A binder at this site must cover nonpolar side chains on a helix while accommodating the arginines and polar loops around them. The target is the UPF0102 protein SAMN02745723_103111 from Enterobacterales, and the binder is a 112-residue nanobody, numbered sequentially along its chain.

Target sequence: MDTIPSGTTRTGKITSHQVGACYEAIARRYLERSGLRFIDANIKYRGGELDLIMQDSDIWVFVEVRYRRNADYGHAADSVTWHKRQRLLYAAARWLAQRQLCLETTNCRFDVLAITGNQLQWLPNAFSADGST

Starting design: EVQLVESGGGLVQAGGSLRLSCVASGIIVSNRMMAWYRQPPGNERDWVATILTTIPAYADSVKGRFTVSRDNAKNTLYLQMNSLEPEDTATYYCWDPNDQIWGQGTLVTVSS

The predicted pose of the binder on its target:
């Protein structure tokens, strides 16, 4: 089955980060309404990046924001690859180290927030920082 | 095919208000994320506001002054702009992120 591609492009150019801004803003608002506190966003390091950093009580929550068209891809649910996970772990460790914290001893978790069309799916603890790969 | 048509722009004095409209065809605005962007003269297009279902989000520069909403019966997205400042002068665009379709834009000029 074919996804219908966008048939009309009218004006302007827009960068991928400008596209991502609207999705990340919605993700942040959803998580805030769910009780999490906003800490920071769009943290970039050479070896990885963090989309959204929230706090759930005393737990640091590193949120990966993803957005998809309504196309069905067989790997959407498992889409955080081993390499992407390693880059997220690296970035989180760097961010915590700047605050004198260690990933292995700090109370933290990694969440995914997926937006497809008008559907928003929050996956808490999408992968573990300790003992799993 | 998807088409988005903006209207409601114009010249307004600082402190004034305008309501922009974006009439859609080929999609249903209530069942997807929709956004407003603006392009100030000589600059890049900047994100302004987004709405998904009942969740609105705003750029810091417009928070508290602008409100995004929609009217499902008219398949129309709105941007209510209050307390306008000269820095809000731009061409405003309605955007469908899912199909990556833009409207033609509507010019807003805010005079001091």

All structures and outcomes here are computed, not measured. Initially, binder M33 in CDR1 and T50, L52 and I55 in CDR2 surround target I26, while CDR3 and the framework extend the interface toward target V19 and Q18.

## Candidate 1: M33I, T50L, Q100S

The predicted effect of M33I, T50L and Q100S is a large decline in affinity from the starting design. Binder M33 and T50 both originally touch target C22 and I26, whereas Q100 has no stable partner. The variant cannot be placed reliably. Its branched side chains may fit the helix poorly, but no mutation can be singled out.

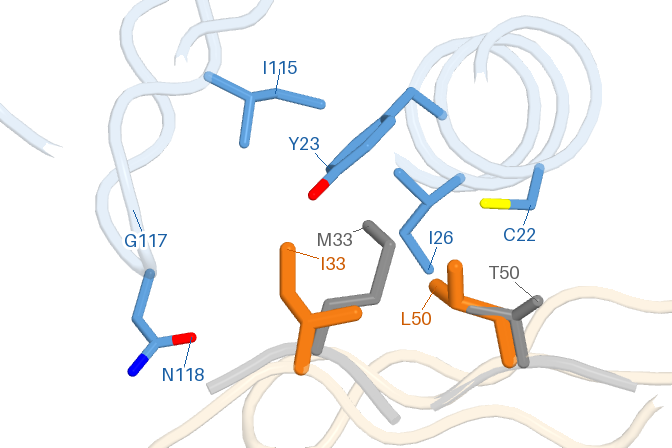
M33I and T50L near target C22, Y23 and I26, with old side chains gray, new ones orange and target residues blue. Only one of the repeated predictions is pictured each time, with dashes for its possible hydrogen bonds; some don't hold up in repeat predictions, and the text doesn't count them.

## Candidate 2: N31H, I101L

Introduced into the starting design, N31H and I101L produce essentially no change in predicted binding. Binder position 31 hydrogen-bonds to target N118 through its backbone, which histidine also supplies. Binder position 101 only grazes the target loop around T9 with either side chain. Neither mutation is kept.

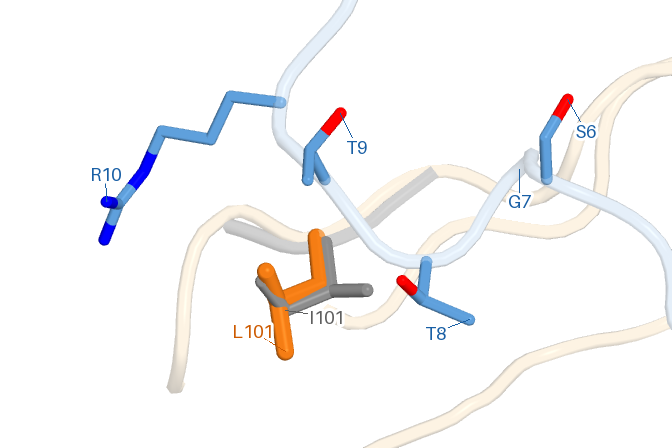
I101L beside target T8, T9 and R10.

## Candidate 3: T53Y

In the T53Y variant, the modelled interaction is strengthened, and the mutation is carried forward. Tyrosine turns a marginal contact with target N118 into a hydrogen bond to its backbone. The binder also shifts, gaining hydrogen bonds with target N118, T11 and R33 while losing some packing against I26 and R69. The benefit may therefore come partly from repositioning.

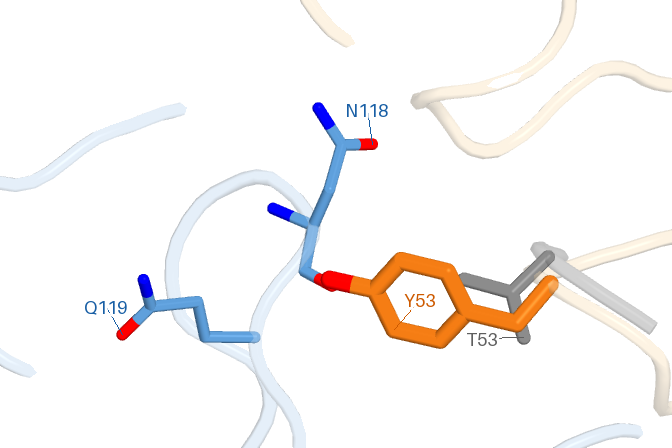
T53Y beside target N118 and Q119.

## Candidate 4: M33F, I55L

When M33F and I55L enter the binder, predicted affinity rises, and both are kept. Binder M33 now lies against target Y23 and I26; phenylalanine additionally reaches C22 and I115. Binder L55 retains isoleucine's contacts with target R29, Y30 and R33. Elsewhere, binder L52 gains target L120, while some hydrogen bonds disappear. The aromatic ring plausibly fills its nonpolar patch better, although its contribution is not isolated.

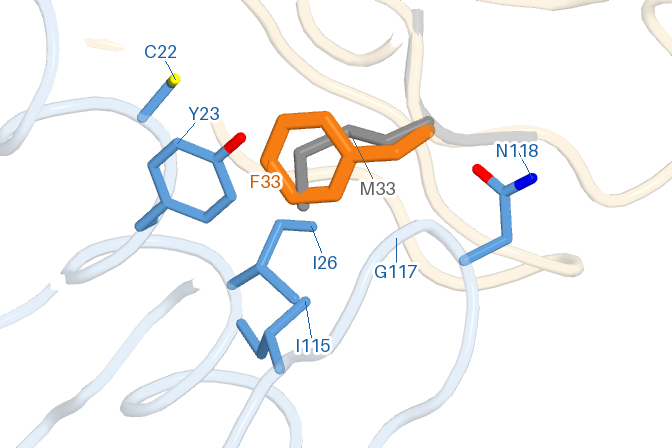
M33F among target C22, Y23, I26 and I115.

## Candidate 5: N31G

For N31G, expected affinity shows no real departure from the best design so far. Asparagine and glycine both merely brush target N118, suggesting that this side chain contributes little. The binder keeps N31.

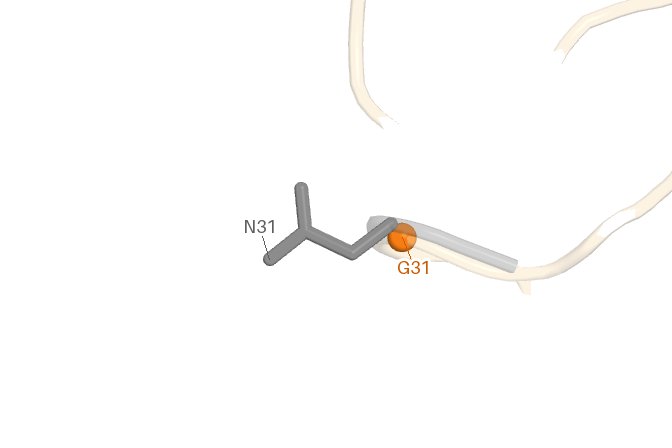
N31G, with no target residue close enough to be drawn.

## Candidate 6: T54D, P56I, Q100N

Added to the best design so far, T54D, P56I and Q100N produce a gain in predicted binding, and all are carried forward. Binder position 54, previously without a steady partner, forms a salt bridge with target R33. Binder position 56 loses its backbone hydrogen bond to target R29, and position 100 loosens against target R69. The pose shifts, bringing binder L55 onto target I26. Charge pairing is a likely contributor, but the gain belongs to the set.

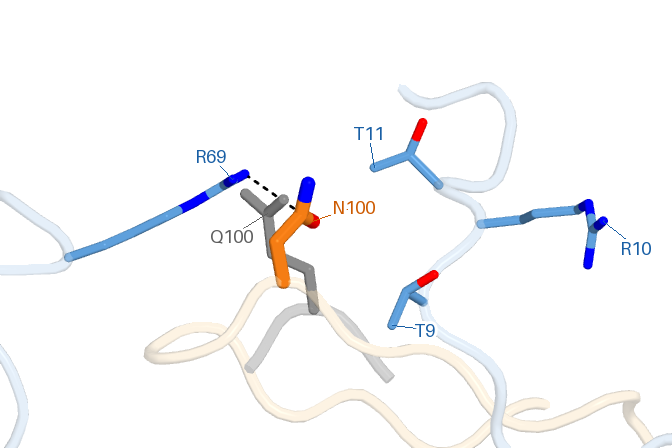
Q100N near target R10, T11 and R69.

## Candidate 7: Y53G, I56T

With Y53G and I56T, the computed interaction is roughly preserved. Glycine gives up the hydrogen bond to target N118, while the backbone of binder T56 gains one to target R29. These changes may offset each other, or both may be minor. Neither is adopted.

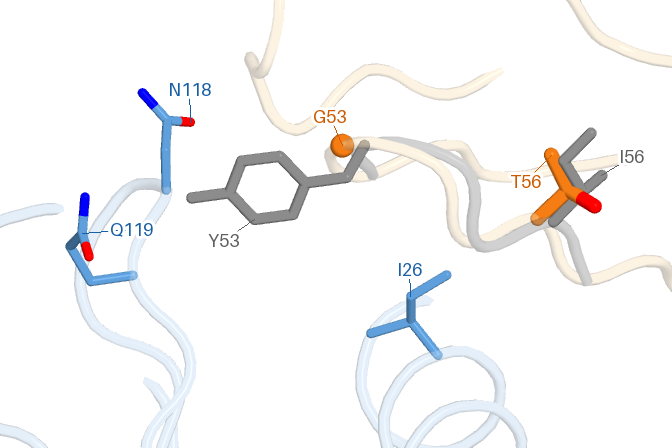
I56T and Y53G near target I26, N118 and Q119.

## Candidate 8: L52P, D54N

When L52P and D54N are introduced, predicted affinity falls sharply, and no dependable pose emerges. The binder loses the leucine that contacts target I26, N118 and L120, along with the charge that pairs with target R33. Proline may also distort CDR2.

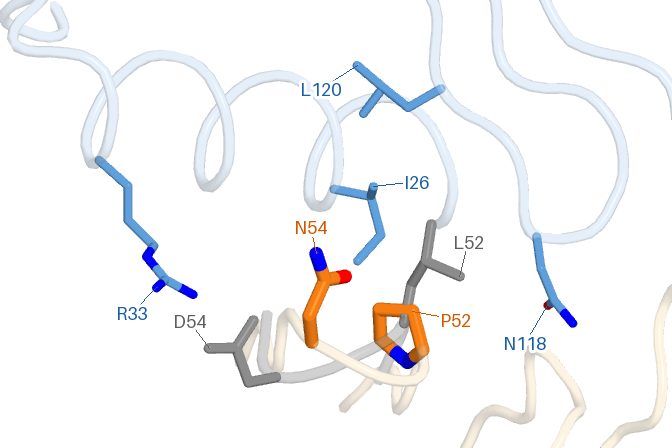
L52P and D54N near target I26, R33, N118 and L120.

## Candidate 9: I28T, Y53G, N100D

The prediction for I28T, Y53G and N100D is affinity about level with the best design so far. Binder position 28 stays off the interface, G53 loses the bond to target N118, and D100 only skims target R10 and R69, without a salt bridge. Binder R45 and W102 gain contact with target K13, the arginine bringing like charges together. The set is not retained.

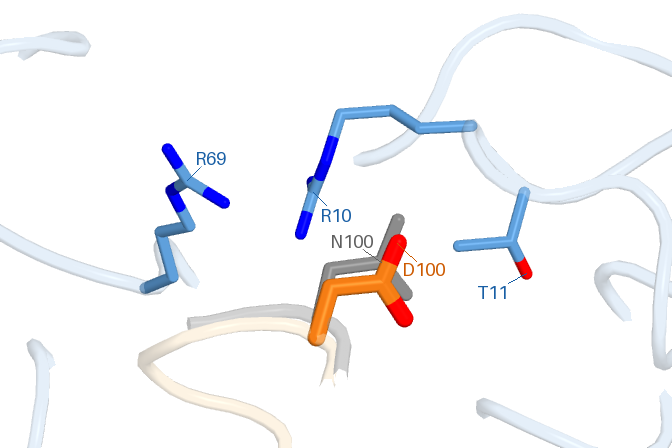
N100D near target R10, T11 and R69.

## Candidate 10: L55G

On its own, L55G produces a large loss in predicted binding. Leucine rests against target I26, R29, Y30 and R33, where the arginines offer hydrocarbon stems as well as charged tips. With glycine, the binder has no trustworthy placement, probably because that packing is gone and the loop is more flexible.

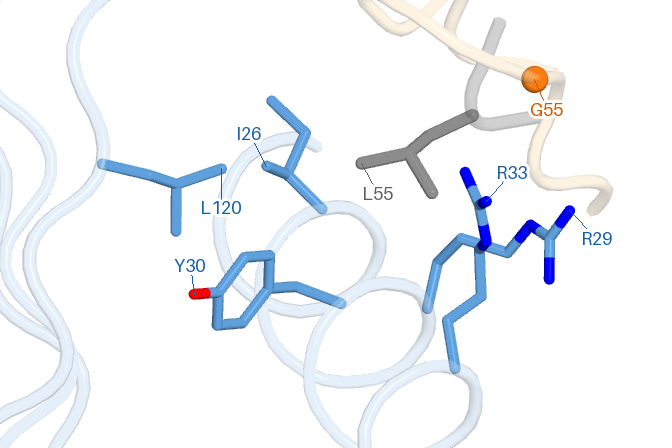
L55G beside target I26, R29, Y30 and R33.

## Candidate 11: I56P, P97N, D99Y

In the variant carrying I56P, P97N and D99Y, the modelled interaction is weakened. Binder N97 replaces light contacts with hydrogen bonds to target Y23, R69 and G117. Binder P56 bonds through its backbone to target R29, and position 99 remains unengaged. However, the pose shifts, separating binder L55, W95 and N98 from target I26, V19 and G117, respectively. The added polar bonds may not repay the lost packing.

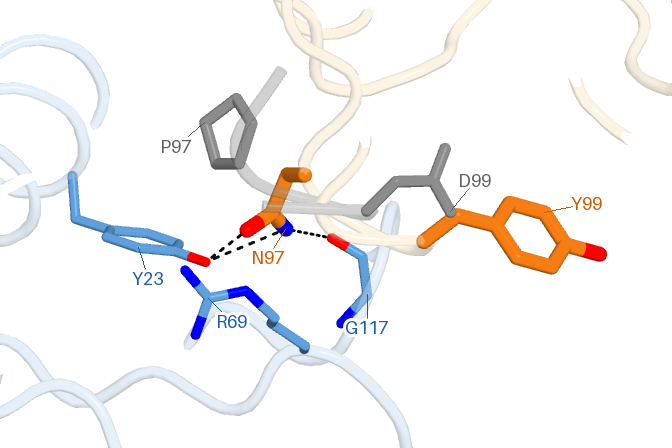
P97N and D99Y with target Y23, R69 and G117.

## Candidate 12: L55E, A57Q

With L55E and A57Q in the binder, expected affinity drops steeply, and the pose becomes uncertain. Glutamate could in principle pair with target R29 or R33, but it replaces a leucine that also covers target I26 and Y30. Glutamine may crowd target A25, against which the small binder A57 fits.

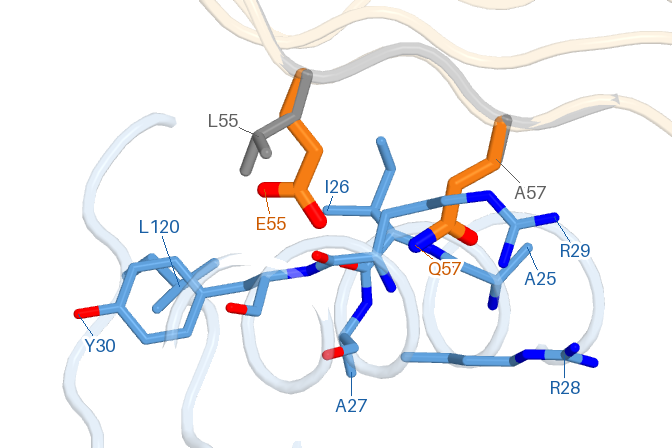
L55E and A57Q, laid onto the earlier design's pose, near target A25, I26, R29 and Y30.

## Candidate 13: Y53G, L55I, I56T

For Y53G, L55I and I56T, computed affinity stays close to that of the best design so far, which is retained. Binder G53 loses the bond to target N118, and position 56 remains marginal. Binder I55 covers target I26, R29 and Y30, though not R33, suggesting that a similarly sized aliphatic residue can stand in for leucine.

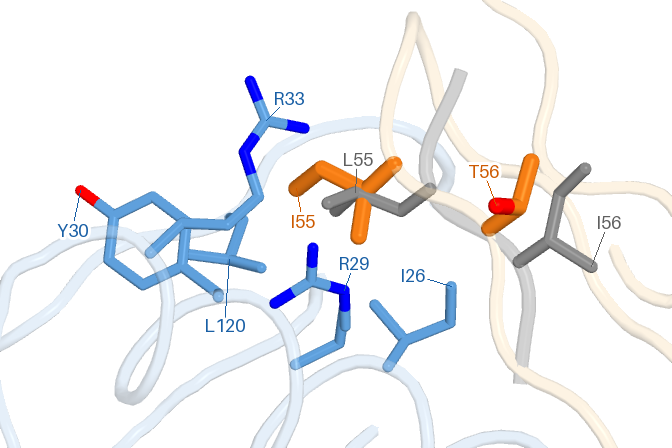
L55I and I56T near target I26, R29, Y30 and R33.

## Candidate 14: F33I, Y53F, N98D

Together, F33I, Y53F and N98D produce a loss in predicted binding. Of the partners of binder F33, isoleucine keeps only target Y23. Binder F53 lacks tyrosine's hydroxyl and no longer bonds to target N118, while binder position 98 trades its bond to N118 for a backbone bond with target N70. The pose shifts too. Poorer filling of the nonpolar patch is a plausible cause, though not an isolated one.

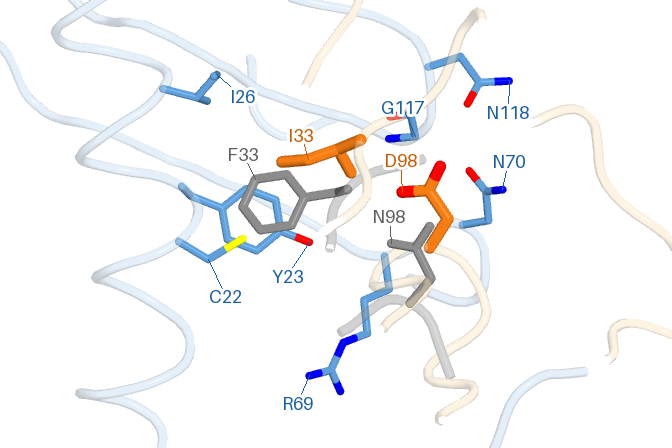
F33I and N98D near target C22, Y23, I26, N70 and N118.

## Candidate 15: L52E, I56V

In the L52E and I56V variant, the modelled interaction is greatly weakened. Glutamate only grazes target I26, N118 and L120, where leucine sits snugly, probably because a carboxylate is costly to bury there. Binder V56 gains a backbone hydrogen bond to target R29, but binder L55 loses its packing on that arginine, and Y53 its bond to target N118.

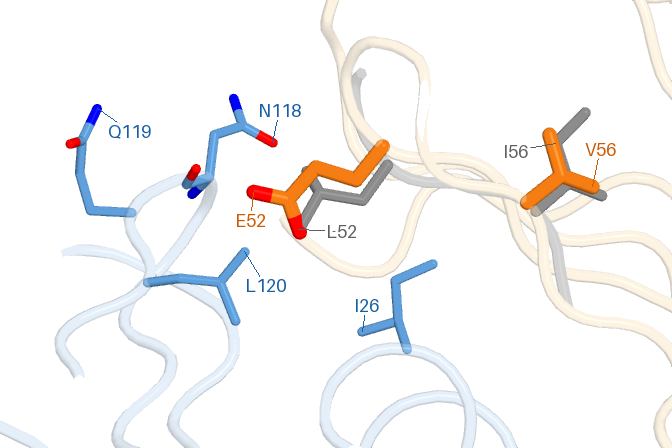
L52E and I56V near target I26, N118, Q119 and L120.

## Candidate 16: I28T, Y53G

When I28T and Y53G are put into the binder, predicted affinity holds about steady. Binder position 28 again has no stable partner, and the bond from Y53 to target N118 disappears without replacement. Tyrosine thus seems dispensable in this background, despite its earlier benefit. Neither mutation is kept.

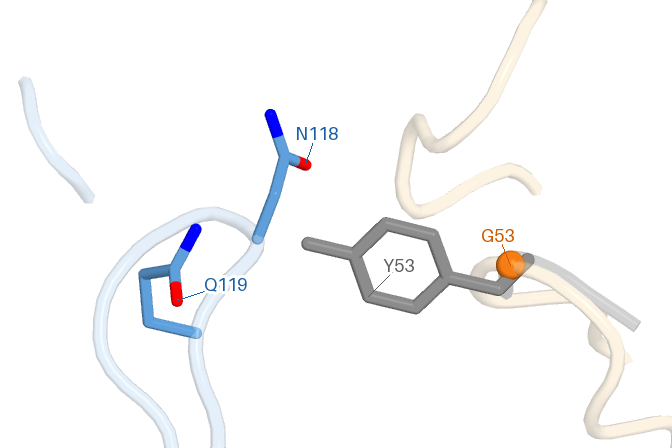
Y53G beside target N118 and Q119.

## Candidate 17: T50Y, I51D

The predicted result of T50Y and I51D is a large decline in affinity, with no reliable pose. Binder T50 fits against target C22 and I26, where tyrosine may be too bulky. Binder I51 hardly meets the target, so its contacts explain little; aspartate there might disturb the nanobody's own fold.

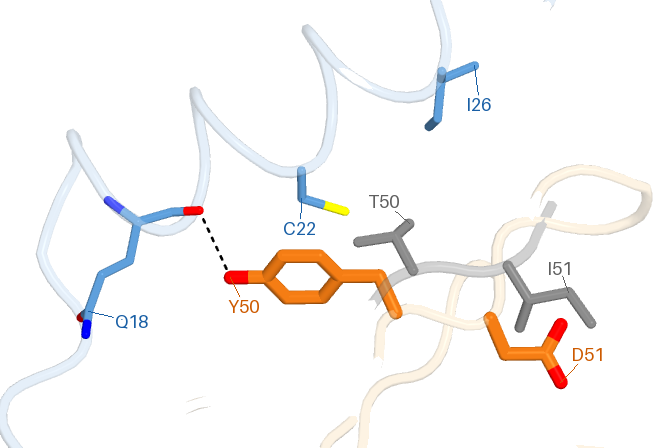
T50Y and I51D near target Q18, C22 and I26.

## The resulting design and the target's preferences

The best design overall is candidate 6, which carries M33F, T53Y, T54D, I55L, P56I and Q100N. It is predicted to bind far better than the starting design, with a confidently modelled interface.

Final sequence: EVQLVESGGGLVQAGGSLRLSCVASGIIVSNRFMAWYRQPPGNERDWVATILYDLIAYADSVKGRFTVSRDNAKNTLYLQMNSLEPEDTATYYCWDPNDNIWGQGTLVTVSS

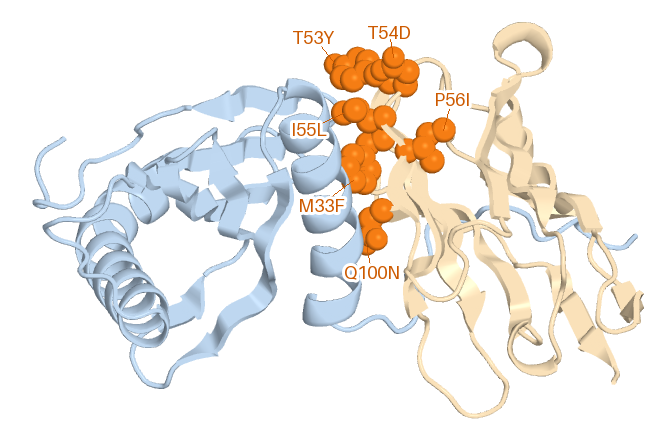
The final complex, with the target pale blue, the binder pale orange and side chains that differ from the start as orange spheres.

The predictions favor a nonpolar cluster around target I26, built from an aromatic residue at binder position 33, leucine at 52, and leucine or isoleucine at 55. Of these, only position 55 is tested alone. At the rim, they favor a design pairing binder D54 with target R33. Binder Y37, W47 and W95, never varied, cover the helix from target Q18 to A25.

Binder positions 28, 31, 56, 100 and 101 appear tolerant, as does 53 once the other retained mutations are present. The predictions argue against glycine at 55 and, from combined mutations, against negative charge at 51, 52 or 55, proline at 52, isoleucine at 33, and larger residues at 50 or 57. They favor keeping close nonpolar packing over adding hydrogen bonds at its expense.